Q: The target is a DUF3562 domain-containing protein from Microbacterium, possibly just one domain of it: MAMEQVDFDVVVGEIVERLENRYPTKPKEAVRSAVESAYAHFARARVRDFLPVLIEREAKARLERPI

The starting binder is a nanobody: EVQLVESGGGLVQAGDSLRLSCTASGRTFSTDFIAWFRQAPGKEREFVSVIKVSSGSTDYADSVRGRFSISADSAKNTVYLQMNSLKPEDTAVYYCAVPKKRGGYVSLFAEYYAHWGQGTQVTVSS

In silico complex, binder last:
Amino acid sequence: MAMEQVDFDVVVGEIVERLENRYPTKPKEAVRSAVESAYAHFARARVRDFLPVLIEREAKARLERPI
Amino acid sequence: EVQLVESGGGLVQAGDSLRLSCTASGRTFSTDFIAWFRQAPGKEREFVSVIKVSSGSTDYADSVRGRFSISADSAKNTVYLQMNSLKPEDTAVYYCAVPKKRGGYVSLFAEYYAHWGQGTQVTVSS
């Protein structure tokens, strides 16, 4: 948990910014929520090199689903 | 300043294999990450694969996972994309690039990459 707090804020912030740029018609709350949910989905990943792209991919998929 | 040059493209038939090269010159990679993208006519550049050179860790788009393999030869400042079981839908110009932001994170989106090479054409006929 402790190692993730600083990494969490940085990773979420960058991915949110990127996805807000890609989905300007989506509410900012929806973008952040999708990113946070994707982060939680991968929180226990053992290989951390590509967490941002995995989170980005999952958040993108969530934003593109109906509802 | 880093300069990337792609090579190894060509015309092949479905089912064939091809190996692309991405050779870097200038300073060593600023972020340790090298990515391949591809662009088919009328489409945006699409993420294909990325490698972290120092660890050998890799990631792939779902459309190529299991068929393509990315690797690096640090002594030659070269990253390879081995493409097996090629399909007509793999037809595209293939590019390599590095993330813009030093210390930044890799992305699916091409606008966060820089130092794009000129590209190498891969054409897969049925």

Where do they meet?

A: Numbering each chain sequentially, the nanobody's CDR3 lies against helical target residues including E14, R18, R22, V53 and E56. CDR1 and CDR2 meet a target loop carrying D49 and F50. Every structure and binding outcome here is computed, not measured.

Q: What does L108->F in CDR3 do?

A: Predicted binding is reduced. The leucine rests against target V53, E56 and R57, its backbone hydrogen-bonding to E56. A rigid ring may fit poorly there, though the mutant has no reliable pose to show it.

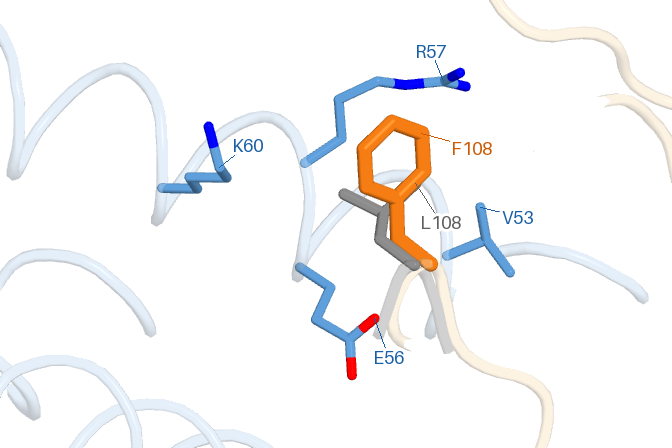
L108->F beside target V53, E56 and R57, with the old side chain gray, the new one orange and target residues blue. Only one of the repeated predictions is pictured each time, with dashes for its possible hydrogen bonds; the text goes by what most predictions agree on, which may be fewer bonds.

Q: And K52->R, K101->R, S107->G and L108->I together?

A: This mutant ranks lower. The lysines form salt bridges with target D49 and E14, and S107 hydrogen-bonds to target E56. Losing that hydroxyl may matter, but the new contacts are uncertain.

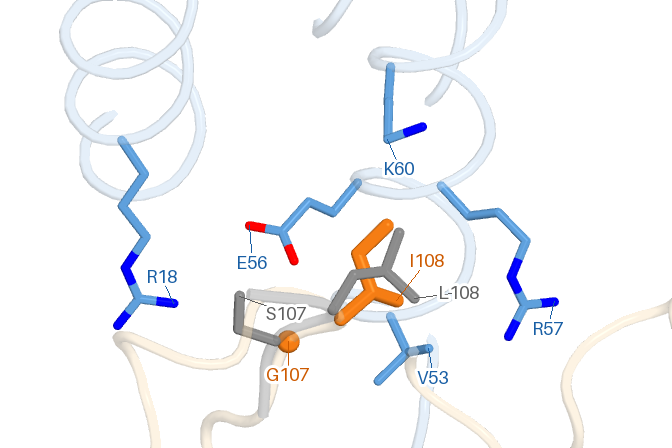
L108->I and S107->G near target R18, V53 and E56.

Q: What about V106->N?

A: Predicted affinity is lower. The valine touches target V53, and its backbone hydrogen-bonds to target R18. Asparagine may give up a nonpolar contact, although it cannot be placed with confidence.

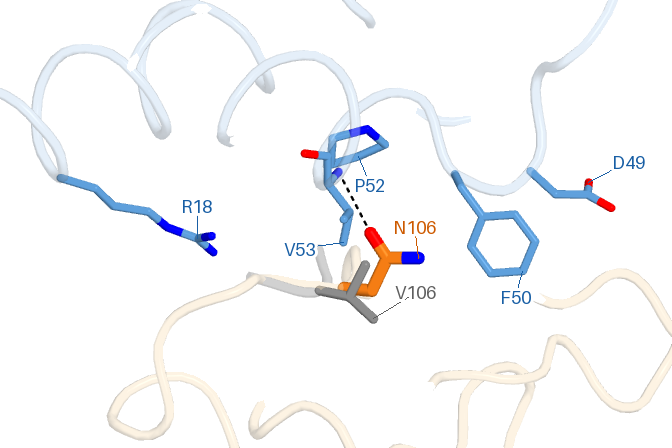
V106->N with target R18, D49, F50 and V53.

Q: How does Y105->H fare?

A: Predicted binding is essentially unchanged, so the starting design remains the current lead. The tyrosine covers target V10, V11, E14 and P52. Whether histidine's smaller ring does likewise is unresolved.

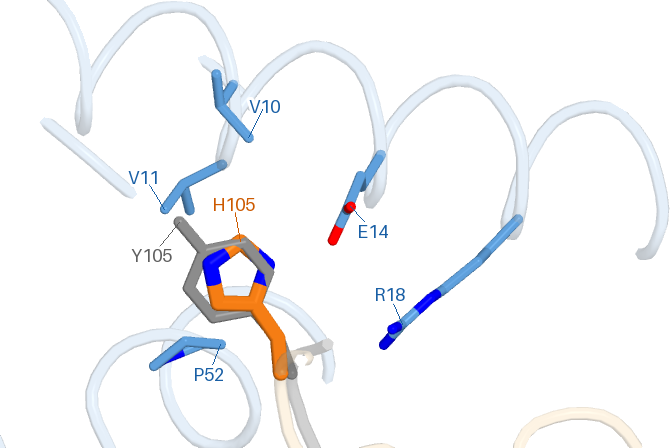
Y105->H beside target V10, V11, E14 and P52.

Q: What comes of D59->G, G104->D, L108->R and Y112->W?

A: Predicted binding is weaker. Glycine cannot keep D59's salt bridge to target R57, and arginine at 108 could put a positive charge beside that same residue. Without a dependable pose, these remain possible causes.

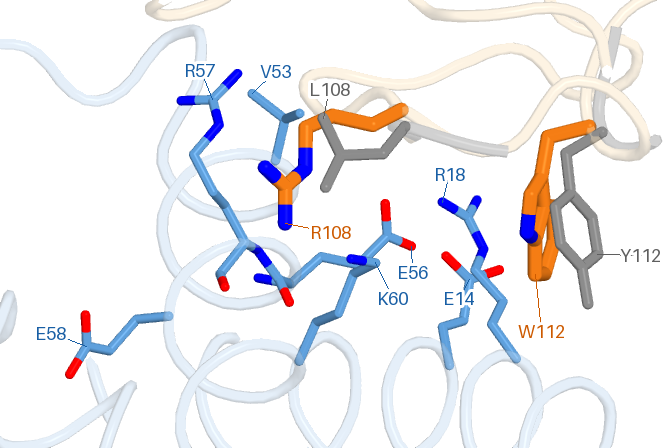
L108->R and Y112->W overlaid on the earlier design's pose, near target R18, E56 and R57.

Q: And T58->N, D59->M, Y105->W and F109->W?

A: Predicted binding is greatly improved, and all four pass into the current lead. M59 trades the salt bridge for broader packing, reaching target V53, L54 and R57 as well as F50. W109 keeps phenylalanine's contacts with target L19, R22, E56 and K60 and adds R18 and Y23. W105 has the same partners as tyrosine, and position 58 still only grazes target F50. More buried surface at 59 and 109 is a plausible cause, but no mutation is isolated.

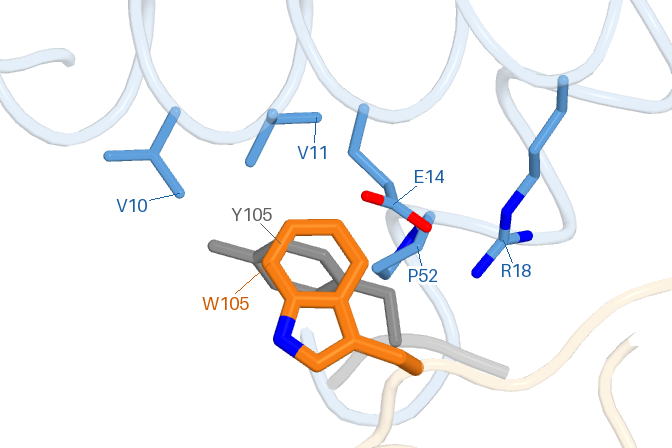
Y105->W with target V10, V11, E14 and P52.

Q: From there, what about M59->D, K101->R, S107->G and W109->D?

A: The mutant ranks far lower and has no trustworthy pose. It replaces two broadly packed side chains with short acids, and D109 might repel target E56.

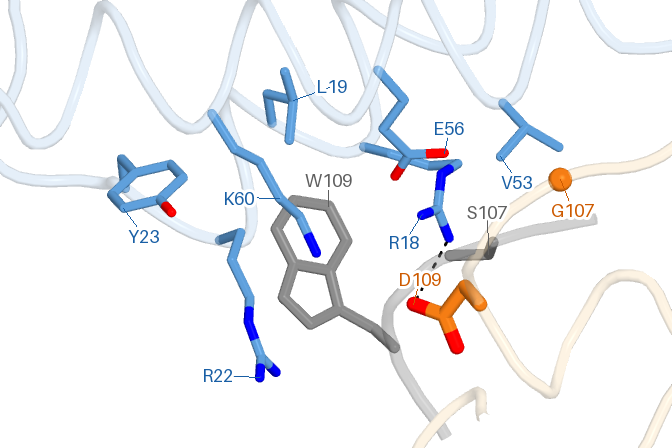
W109->D and S107->G near target R18, L19, R22 and E56.

Q: What happens with N58->T, W105->Y, S107->N and W109->D?

A: Predicted affinity is much lower. The first two restore starting residues, while the others alter side chains that meet target E56. Losing the ring at 109 is again a suspect, though the geometry is unsettled.

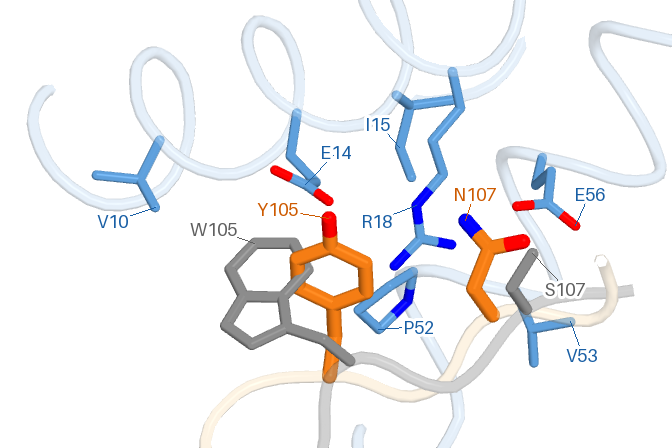
W105->Y and S107->N overlaid on the earlier design's pose, near target E14, R18 and E56.

Q: And S57->L in CDR2?

A: It ranks about level, and the current lead keeps serine. Leucine loses the hydrogen bond to target D49 but still lies against D49 and F50, suggesting that bond is dispensable here.

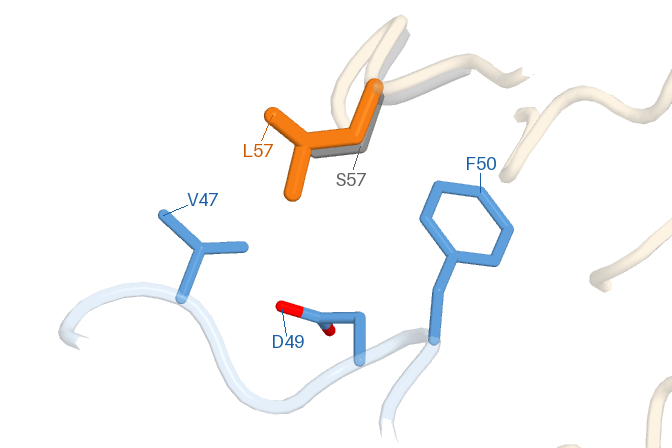
S57->L beside target V47, D49 and F50.

Q: How about F33->Y, S57->V, N58->Q and L108->F?

A: Predicted binding is far weaker. The first three positions border target F50, and their new contacts are unclear. L108->F is unfavorable alone in the starting design, so it may contribute.

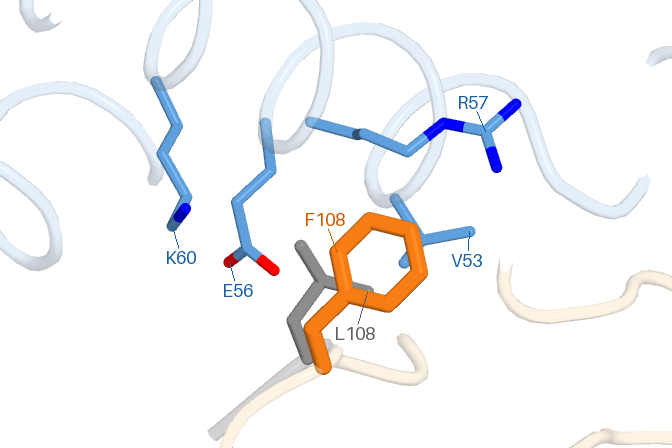
L108->F with target V53, E56, R57 and K60.

Q: What do S57->R, G104->D, L108->Y and Y112->E give?

A: A much lower rank, with no reliable placement. Another ring replaces the leucine beside target V53, D104 could sit near the acidic target D49, and the tyrosine lying against target R18 is gone. Any of these might hurt.

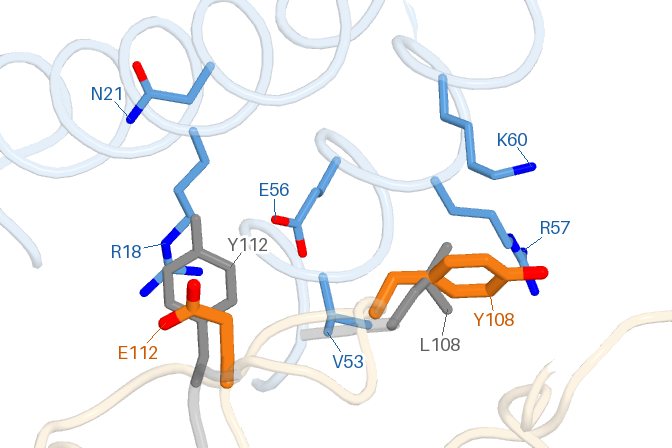
L108->Y and Y112->E near target R18, V53 and E56.

Q: And F33->D, V50->Y, I51->V and Y112->E?

A: Predicted binding is sharply reduced. Binder F33 and V50 give target F50 nonpolar neighbors, an arrangement that a charge or extra bulk could disrupt. The modeled complex is too uncertain to confirm this.

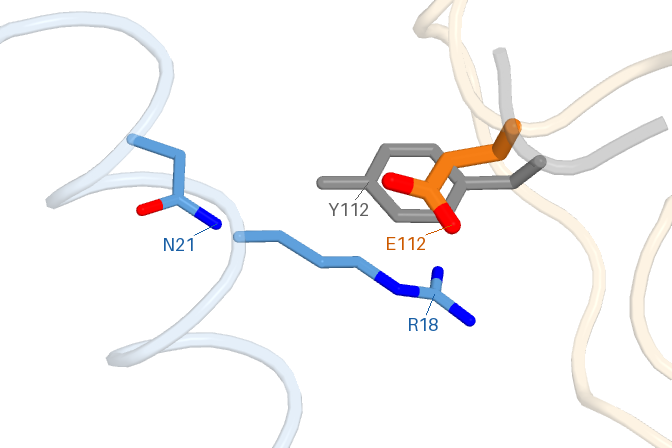
Y112->E beside target R18 and N21.

Q: What does V106->N do in the current lead?

A: Predicted binding is stronger, and this mutant becomes the current lead. N106 retains valine's contact with target V53 and backbone bond to target R18. It adds hydrogen bonds to the target backbone at D49 and V53, plus packing against target F50 and P52.

Elsewhere, binder F33 reaches target D49 and binder D62 forms a salt bridge with target R57. The binder loses K101's salt bridge, W105's backbone bond to target R18 and S57's packing against target D49. Since the same mutation ranks lower in the starting design, the four intervening mutations may help position the amide to find its partners.

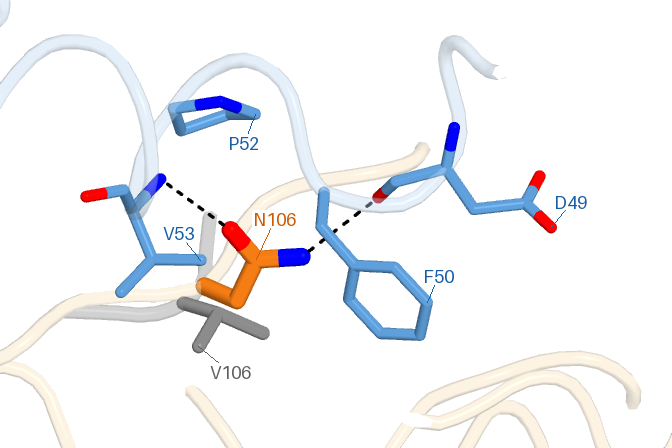
V106->N among target D49, F50, P52 and V53.

Q: What about F33->S, V50->I, K52->G and Y112->A?

A: Predicted affinity is far lower. I50 still meets target F50, but S33 hardly reaches it, G52 loses the salt bridge to target D49, and A112 only brushes target R18. N106 also loses its bond to the target D49 backbone. K101's salt bridge returns, apparently too little to offset the stripped contacts.

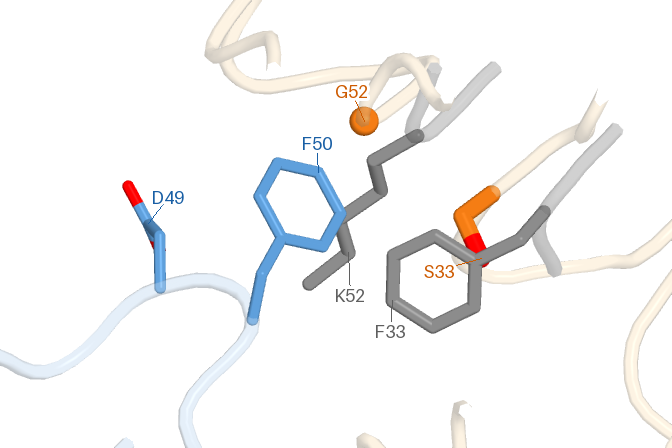
F33->S and K52->G beside target D49 and F50.

Q: And S57->N, W109->Q, E111->D and Y112->H?

A: This ranks far below the current lead. Glutamine removes the ring against target L19 and R22, and the shorter acid at 111 may strain its salt bridge to target R22. Neither idea has a firm pose behind it.

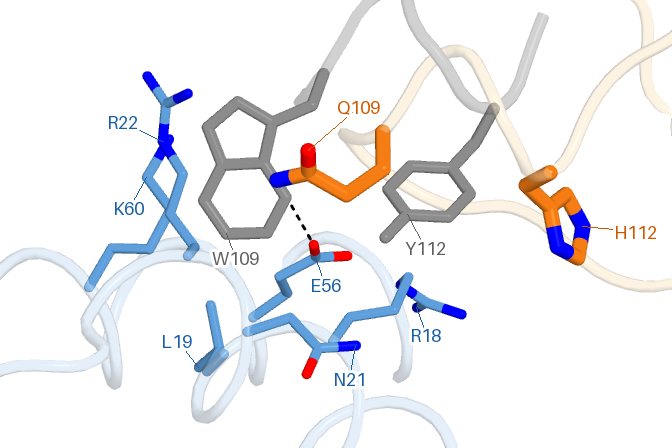
W109->Q and Y112->H near target R18, L19 and R22.

Q: What does W109->E do alone?

A: It greatly weakens predicted binding. Tryptophan lies across target L19, R22 and E56. Glutamate's placement is uncertain, but it offers less nonpolar surface and may repel target E56, which any pairing with target R22 apparently cannot offset.

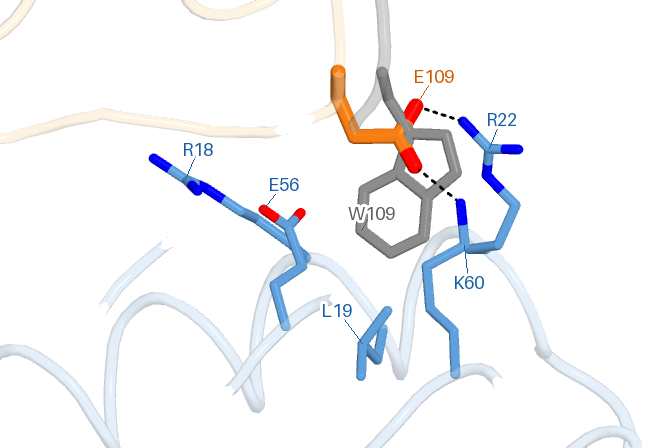
W109->E with target L19, R22, E56 and K60.

Q: How do V50->T, G104->R, W105->F and L108->I fare?

A: Predicted binding is much reduced. T50 still touches target F50, R104 reaches target R48, and K101 regains its salt bridge. However, F105 loses target P52 while recovering the backbone bond to target R18, I108 loses target R57, and binder S57 no longer hydrogen-bonds to target D49. Thinner CDR3 packing may outweigh the gains.

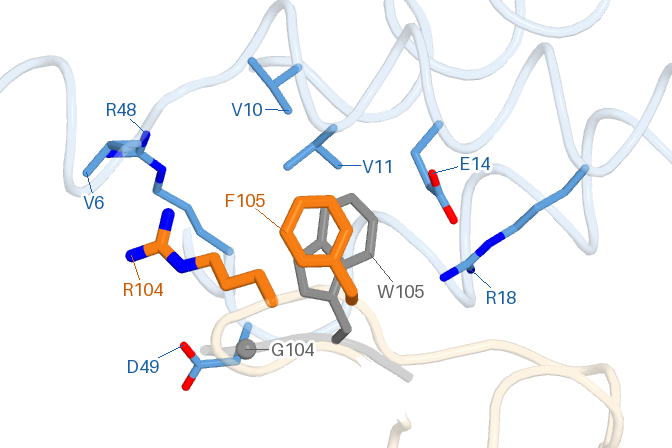
W105->F and G104->R near target V10, V11, E14 and R48.

Q: And V50->F, S107->I, W109->K and Y112->W?

A: The mutant ranks much lower, and its pose is unresolved. Isoleucine cannot make serine's side-chain hydrogen bonds to target R18 and E56, and lysine replaces the large ring with a positive charge near target R22. Both could contribute.

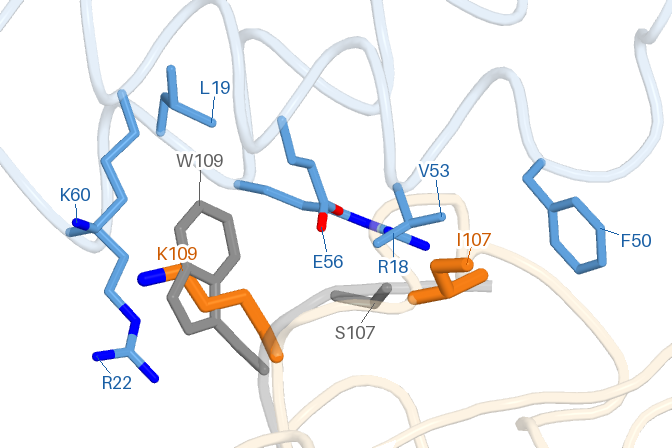
W109->K and S107->I overlaid on the earlier design's pose, near target R18, R22 and E56.

Q: Which design ranks highest overall?

A: The one carrying T58->N, D59->M, Y105->W, V106->N and F109->W. Its modeled interface is confident, and its predicted binding is far stronger than the starting design's.

Its sequence is: EVQLVESGGGLVQAGDSLRLSCTASGRTFSTDFIAWFRQAPGKEREFVSVIKVSSGSNMYADSVRGRFSISADSAKNTVYLQMNSLKPEDTAVYYCAVPKKRGGWNSLWAEYYAHWGQGTQVTVSS

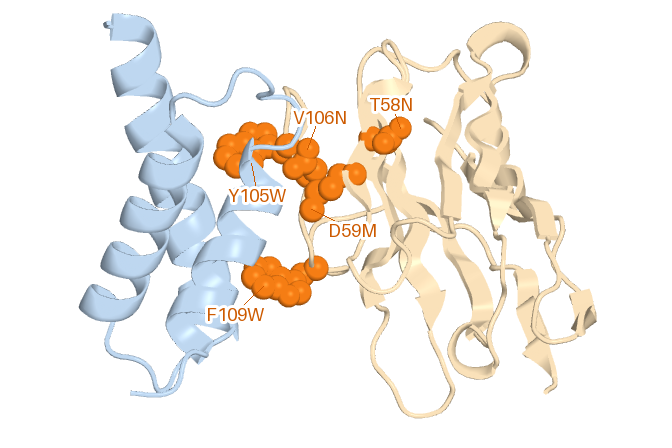
The final complex, with the target pale blue, the binder pale orange and side chains that differ from the start as orange spheres.

Q: What does this target want from a binder?

A: The predictions favor broad CDR3 packing on the helices: tryptophan at 109 against target L19 and R22, leucine at 108 against target V53 and R57, and an aromatic ring at 105 over target V10, V11 and P52. Between them, small polar residues supply hydrogen bonds, with serine at 107 and asparagine at 106, the latter favored only alongside the other retained mutations.

Around target F50, the best model places nonpolar F33, V50 and M59. Binder K52 pairs with target D49, E44 and E111 pair with target R22, and Y112 covers target R18. Support for these comes only from modeled contacts and combined mutations. Binder position 57 tolerates leucine.

The clearest things to avoid, by these predictions, are an acid at 109 and phenylalanine at 108. More tentatively, they disfavor other polar replacements at 109, other departures from leucine at 108, and trimming the side chains around target D49 and F50.